Side-chain recognition at a gamma-butyrobetaine hydroxylase-like domain

The target was a gamma-butyrobetaine hydroxylase-like N-terminal domain-containing protein from a Planctomycetota bacterium.

Target sequence, possibly one domain of the protein: MSTLVGLRRDGAAICFTWQDGVEACLMPRALRVVCPCAHCVSEVTGRRLLDPATVPDDLGLVDMQPVGNYAYRLLFDDGHDSGIFRLELLHEMSRAADGSAS

Starting sequence of the 91-residue minibinder: SKEPEAFKNIVDLGNYAQERIEKAEAEEEGEGEPYSFDPKDVEKVEKTYNELMKEAKKYEKKSPEIKSAKKILKKLYAEYLKAAKEAMAAQ

This is the structural model for those sequences.
Amino acid sequence: MSTLVGLRRDGAAICFTWQDGVEACLMPRALRVVCPCAHCVSEVTGRRLLDPATVPDDLGLVDMQPVGNYAYRLLFDDGHDSGIFRLELLHEMSRAADGSAS
Amino acid sequence: SKEPEAFKNIVDLGNYAQERIEKAEAEEEGEGEPYSFDPKDVEKVEKTYNELMKEAKKYEKKSPEIKSAKKILKKLYAEYLKAAKEAMAAQ
């Protein structure tokens, strides 16, 4: 698993830099629609409960709070604050968004 | 109230588990120093994990934060046990 070495805002986006050279900027909406908490994902079936159409296009991120050395808790401006995103997930999203895959 | 302490202890065990997983992965790839899992430490981690899961259950209904942290710790503990089992079997 790659180490997060840079984290910054760029406008509305949140930009991640990883030790393995992956770099990506993610919009808060992109993070919100994959939130792993029990309100967004069924604990019974593992399926998405959240309808992405209900998430505003202009959703903002209020804060990111470290949770140990392995995750961040994300606070969105729609009041949703129950999601703890593992670095592993953030890295997967960053790799997918980096667009440098051949 | 023991709720803030419960959250902190969950996070602390997660840190410990994550560090051990990373050391085992680095050694397997030939990048880190030799690392082995002590069976006594594995047993102690199991006892602490079981105690924390029991304590978290008291608060998870009214604390989404503890519920989310507990969910992540369950995954980390499973990964920790897998790494420990593989490392000890490789001897």
């Amino acid at each position: 698993m790659s180490t997060l070495v840079g984290l910054r805002r760029d406008g509305a986006a949140i930009c991640f830099t990883w030790q393995d050279g992956v770099e990506a900027c993610l919009m808060p909406r992109a993070l919100r629609v994959v939130c792993p908490c029990a309100h967004c994902v069924s604990e019974v079936t593992g399926r998405r409960l959240l309808d992405p159409a209900t998430v505003p296009d202009d959703l903002g991120l209020v804060d990111m709070q470290p949770v140990g050395n392995y995750a961040y808790r994300l606070l969105f401006d729609d009041g949703h604050d129950s999601g703890i995103f593992r670095l592993e997930l953030l890295h997967e999203m960053s790799r997918a968004a980096d667009g440098s895959a051949s | 109230s023991k709720e803030p302490e419960a959250f902190k202890n969950i996070v602390d065990l997660g840190n410990y588990a994550q560090e051990r997983i990373e050391k085992a992965e680095a050694e397997e790839e030939g990048e880190g120093e030799p690392y082995s899992f002590d069976p006594k430490d594995v047993e102690k981690v199991e006892k602490t994990y079981n105690e924390l899961m029991k304590e978290a259950k008291k608060y998870e209904k009214k604390s989404p934060e503890i519920k989310s942290a507990k969910k992540i710790l369950k995954k980390l503990y499973a990964e920790y046990l897998k790494a420990a089992k593989e490392a000890m079997a490789a001897q």

The site on the target combined the strand residues V67, Y70, R73, I84 and R86 with loops that included P36 to H39, G68 and N69, and D81 to G83. It offered nonpolar surface, exposed backbone and charged side chains, which the binder met with its first and third helices. All structures and binding effects described here were predicted by computation, and none was measured. Each candidate was made from, and compared with, the best design so far, called the working design.

The first candidate, K71L/L76K, ranked far lower than the start. In the binder's third helix, K71 had hydrogen-bonded to the backbone of target P36, and L76 had rested against target Y70 and R86. A leucine side chain cannot form that bond, and lysine at 76 would bring positive charge toward an arginine. Either could have hurt, but the candidate had no reliable bound structure to examine.

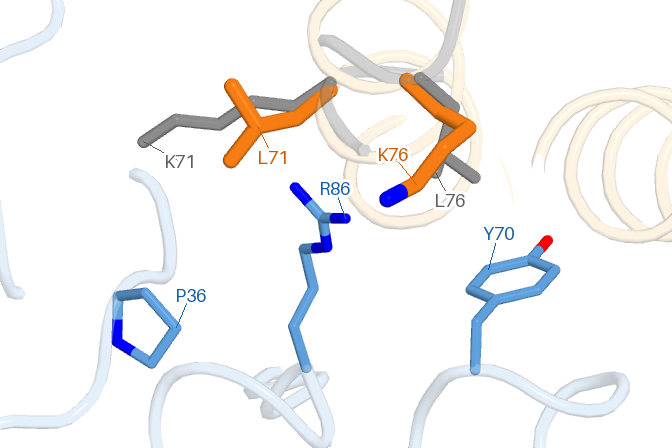
K71L/L76K laid onto the earlier pose, with old side chains gray, new ones orange, and target P36, Y70 and R86 blue. In every panel, a dashed line is a polar contact in that particular model; the description keeps to bonds found in a majority of the models.

With N15F/Q18I, in the first helix, predicted binding was much weaker. Binder N15 had fitted against target G68 and N69, hydrogen-bonding to the N69 backbone, while Q18 lay against target Y70. Replacing both amides with nonpolar groups probably suited this partly polar edge poorly, although the new contacts could not be established.

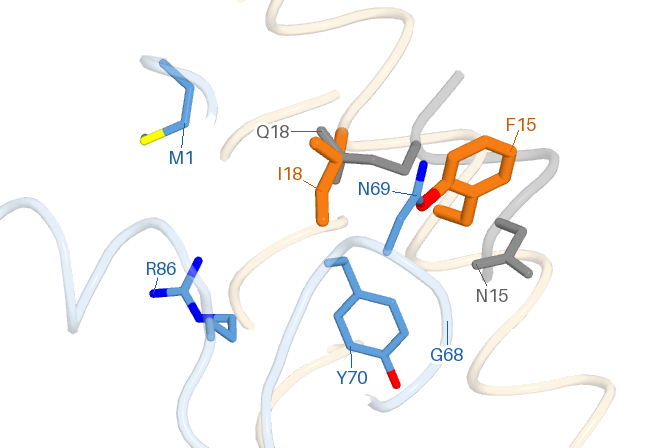
N15F/Q18I with target G68, N69 and Y70.

N15Y alone brought a large predicted loss. The binder could no longer be placed with confidence, suggesting that an aromatic ring was too bulky for the spot where asparagine had approached the target backbone.

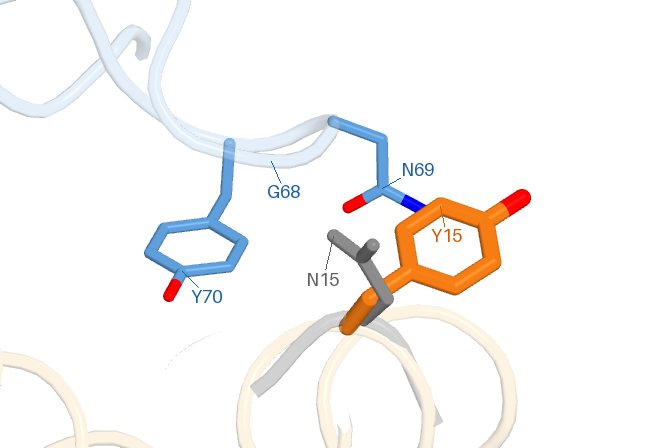
N15Y laid onto the earlier pose, beside target G68, N69 and Y70.

G14Y/N15S ranked far below the working design. Binder G14 had only grazed target Y70, and tyrosine there may have crowded the ring, while serine at 15 may have been too short to reach the target's N69 backbone. No dependable complex emerged to support either explanation.

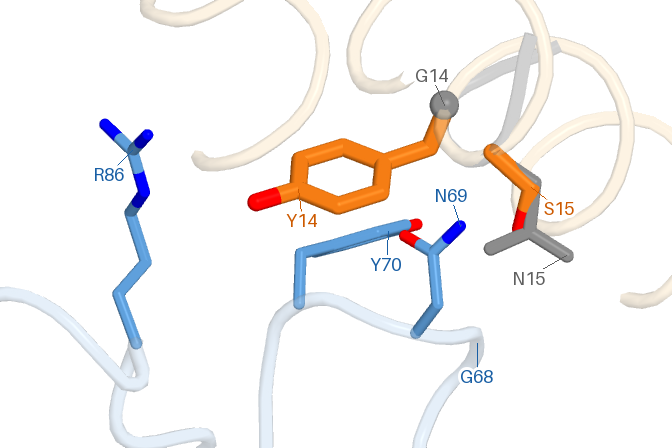
G14Y/N15S on the earlier pose, with target G68, N69, Y70 and R86.

For G14A/L76V, predicted affinity fell sharply. Both binder positions had faced target Y70, from different helices. Alanine added a methyl group where space may have been scarce, and valine offered less reach and less helix propensity than leucine. The binding geometry became uncertain, and the effects could not be separated.

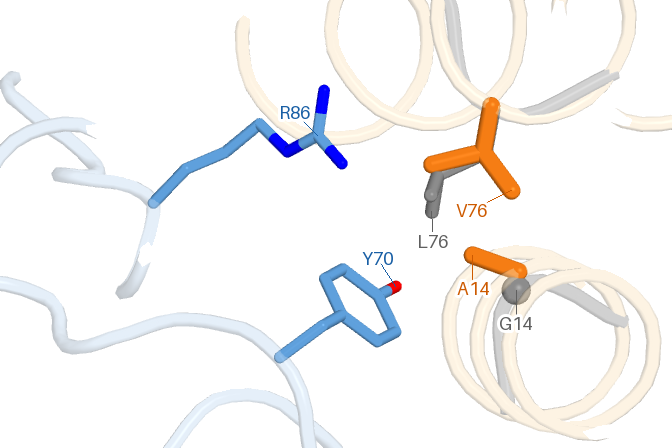
G14A/L76V on the earlier pose, near target Y70 and R86.

N15L/S68K greatly reduced predicted binding. Binder S68 had hydrogen-bonded to the backbone of target S82 and nestled against I84, so this candidate replaced small backbone-binding side chains on both helices. Lost bonds or the bulk of lysine could explain why it found no convincing placement.

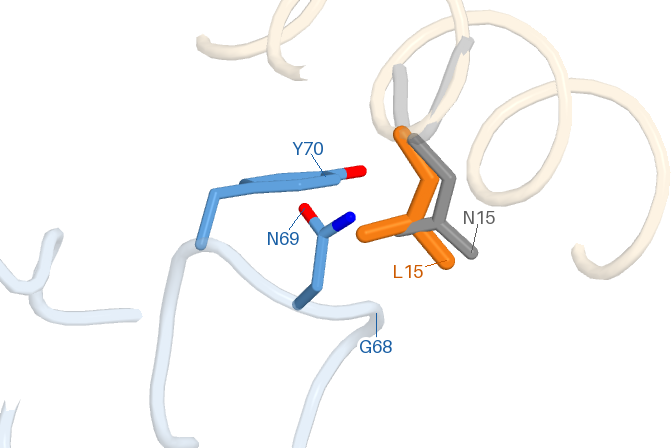
N15L on the earlier pose, beside target G68, N69 and Y70.

The single substitution V11L ranked far lower. Binder V11, in the first helix, had made a nonpolar contact with target V67. Leucine is also hydrophobic, yet it left the complex poorly defined, which suggested that size and branching mattered here.

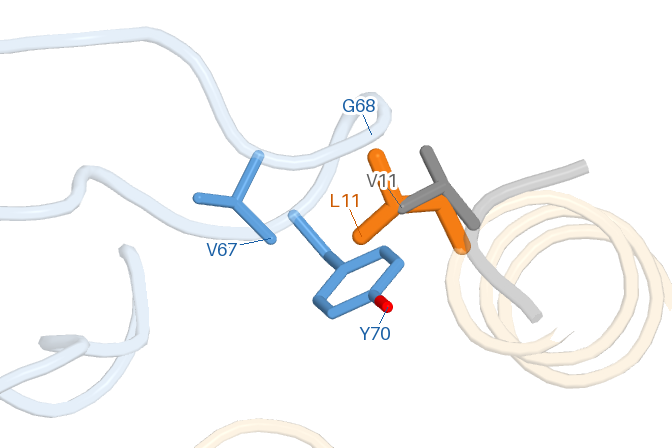
V11L with target V67, G68 and Y70.

V11M/N15Q gave much weaker predicted binding. Each substitution lengthened a side chain facing the target's V67 to N69 segment while preserving its general chemistry. The extra length may have held the first helix away, though the structure was too uncertain to show this.

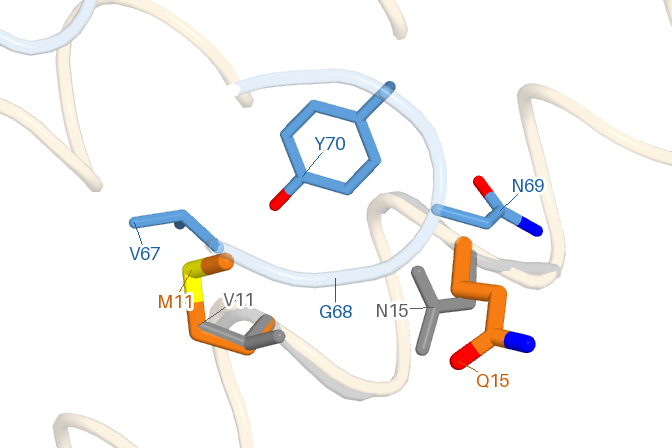
V11M/N15Q on the earlier pose, with target V67, G68, N69 and Y70.

E79R, in the third helix, produced a large predicted loss. Binder E79 had formed a salt bridge with target R86 while lying near the like-charged target E88. Arginine might have paired with E88, but no trustworthy bound arrangement appeared. Attraction to R86 had probably outweighed repulsion from E88.

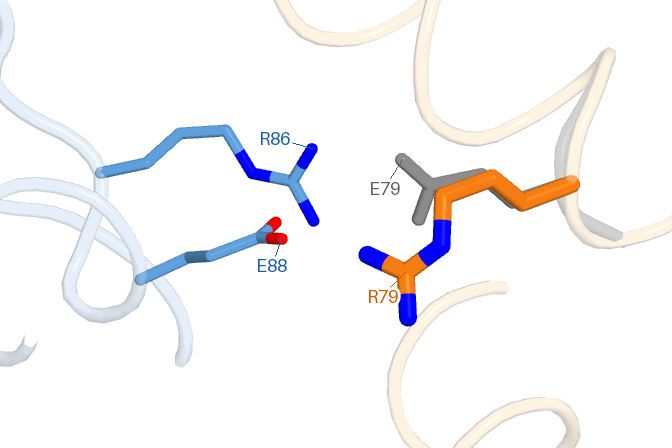
E79R on the earlier pose, near target R86 and E88.

N15Q/P64Q left predicted binding essentially unchanged. Binder Q15 still touched target N69 but lost the backbone hydrogen bond and the G68 contact, while position 64, in the third helix, shifted from target S82 to H39. The hydrogen bond thus seemed dispensable with another amide in place, unless Q64 compensated. The start remained the working design.

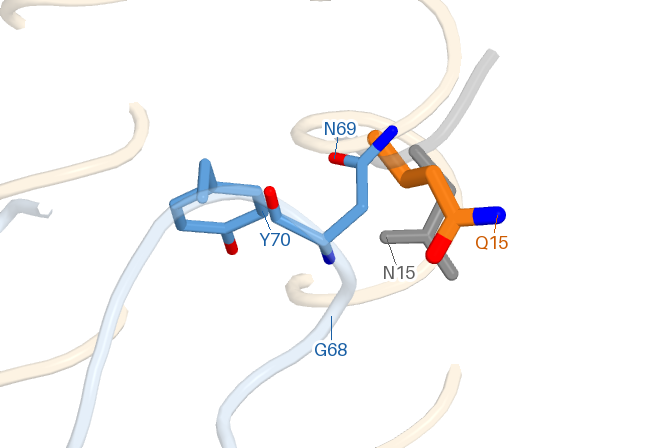
N15Q with target G68, N69 and Y70.

With I72L, predicted affinity rose. This third-helix position kept its contacts with target Y70 and R86 but gave up I84. Elsewhere, binder N15 gained contact with Y70, and binder L76 lost contact with R86. Leucine may have let the helices settle differently around the tyrosine, though the contacts did not clearly explain the gain. The candidate became the working design.

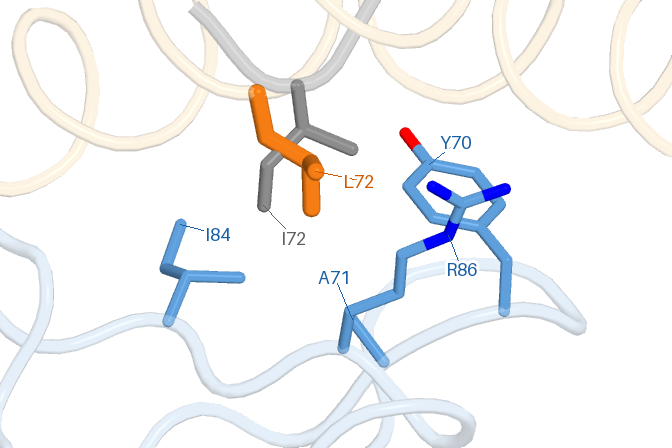
I72L with target Y70, A71, I84 and R86.

E65T/K75E improved predicted binding. Binder T65 stayed against target R73 without the salt bridge that glutamate had made, and position 75 had no persistent target contact before or after. The contacts therefore offered no explanation, although a more negative charge at 75 may have suited the arginine-bearing site. Both third-helix substitutions were carried forward.

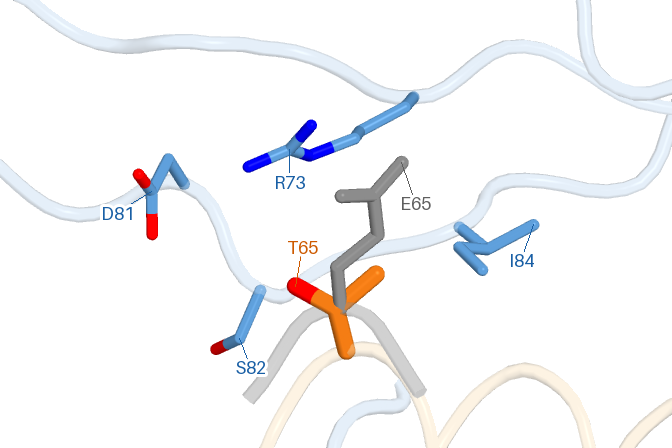
E65T with target R73, D81, S82 and I84.

R20A/L72I ranked higher than that working design. The restored isoleucine regained target I84, and binder E75 now formed a salt bridge with target R86. Position 20, in the first helix, made no lasting target contact as either residue. Since leucine had earlier outranked isoleucine, either the preference at 72 depended on its changed neighbours or R20A contributed indirectly. Both substitutions were kept.

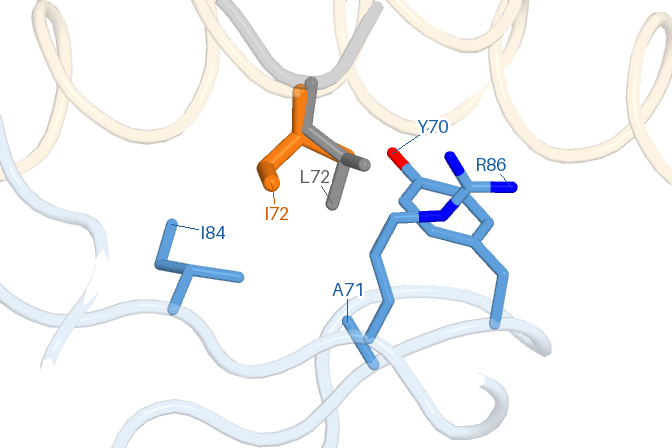
L72I with target Y70, A71, I84 and R86.

On S68D, predicted affinity fell steeply. Aspartate still touched target I84 and reached C37, but the hydrogen bond to the S82 backbone disappeared, as did the contact between binder T65 and target R73. A carboxylate cannot donate a hydrogen bond as a hydroxyl can, and it is costly to remove from water, which probably made it a poor fit here.

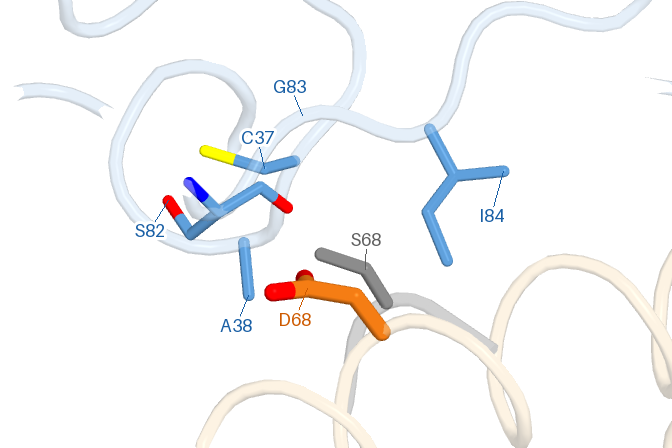
S68D with target C37, A38, S82, G83 and I84.

V11H/P64L brought a large predicted loss. Binder H11 still met target V67, and L64 added target S82 to the H39 contact that proline made in this working design. No lost contact accounted for the result. Given the earlier sensitivity of position 11, the larger, more polar histidine was a plausible cause, but it was not tested alone.

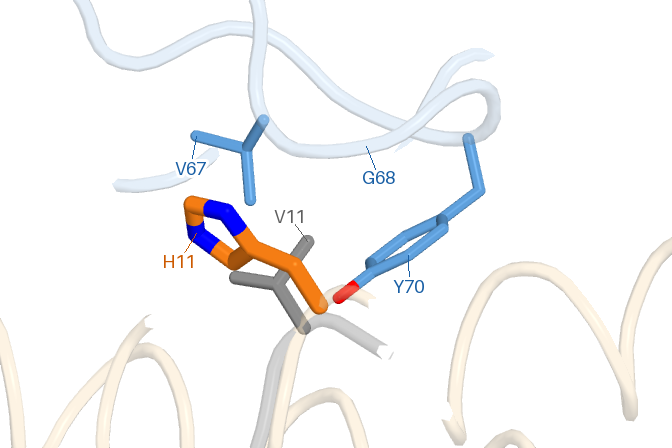
V11H with target V67, G68 and Y70.

After P64A, predicted binding was about the same. Alanine touched target S82 instead of H39, and binder T65 again parted from target R73. Neither the proline nor that R73 contact appeared essential, and the working design was retained.

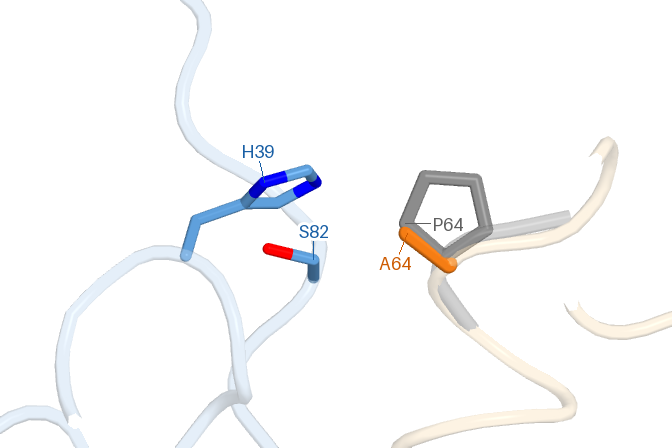
P64A with target H39 and S82.

The best design overall was the R20A/L72I candidate, which ranked far higher than the start and had a confidently predicted interface. Because position 72 had returned to isoleucine, its net substitutions were R20A/E65T/K75E.

Final sequence: SKEPEAFKNIVDLGNYAQEAIEKAEAEEEGEGEPYSFDPKDVEKVEKTYNELMKEAKKYEKKSPTIKSAKKILKELYAEYLKAAKEAMAAQ

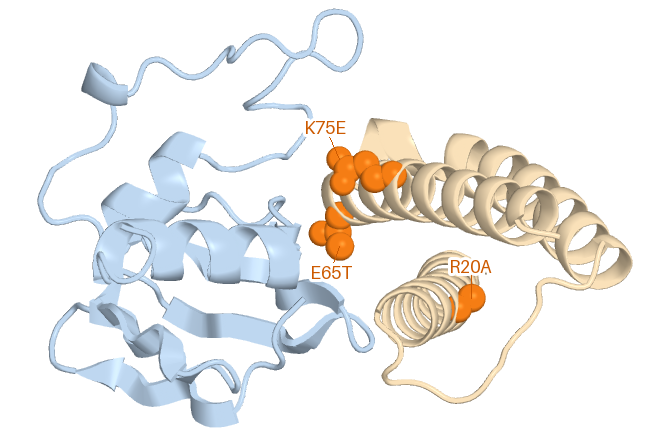
The final complex, with the target pale blue, the binder pale orange, and the side chains of R20A/E65T/K75E as orange spheres.

Against this target, the predictions favored closely fitted aliphatic side chains: binder V11 against target V67, which binder F7 also touched, and I72 and L76 against target Y70 and R86. Leucine was also viable at 72. At the target's loops, the best design used polar side chains to bind backbone, with binder N15 reaching N69, S68 reaching S82 and K71 reaching P36. Single substitutions supported the importance of positions 15 and 68, whereas 71 and 76 were changed only in combination. Acidic residues were favored near target R86, most clearly binder E79, with E75 joining it. Position 64 tolerated some variety, and position 65 did not require a salt bridge. The predictions argued against a larger residue at 11, an aromatic ring at 15, a charge at 68, a positive charge at 79 and, less certainly, added bulk at 14.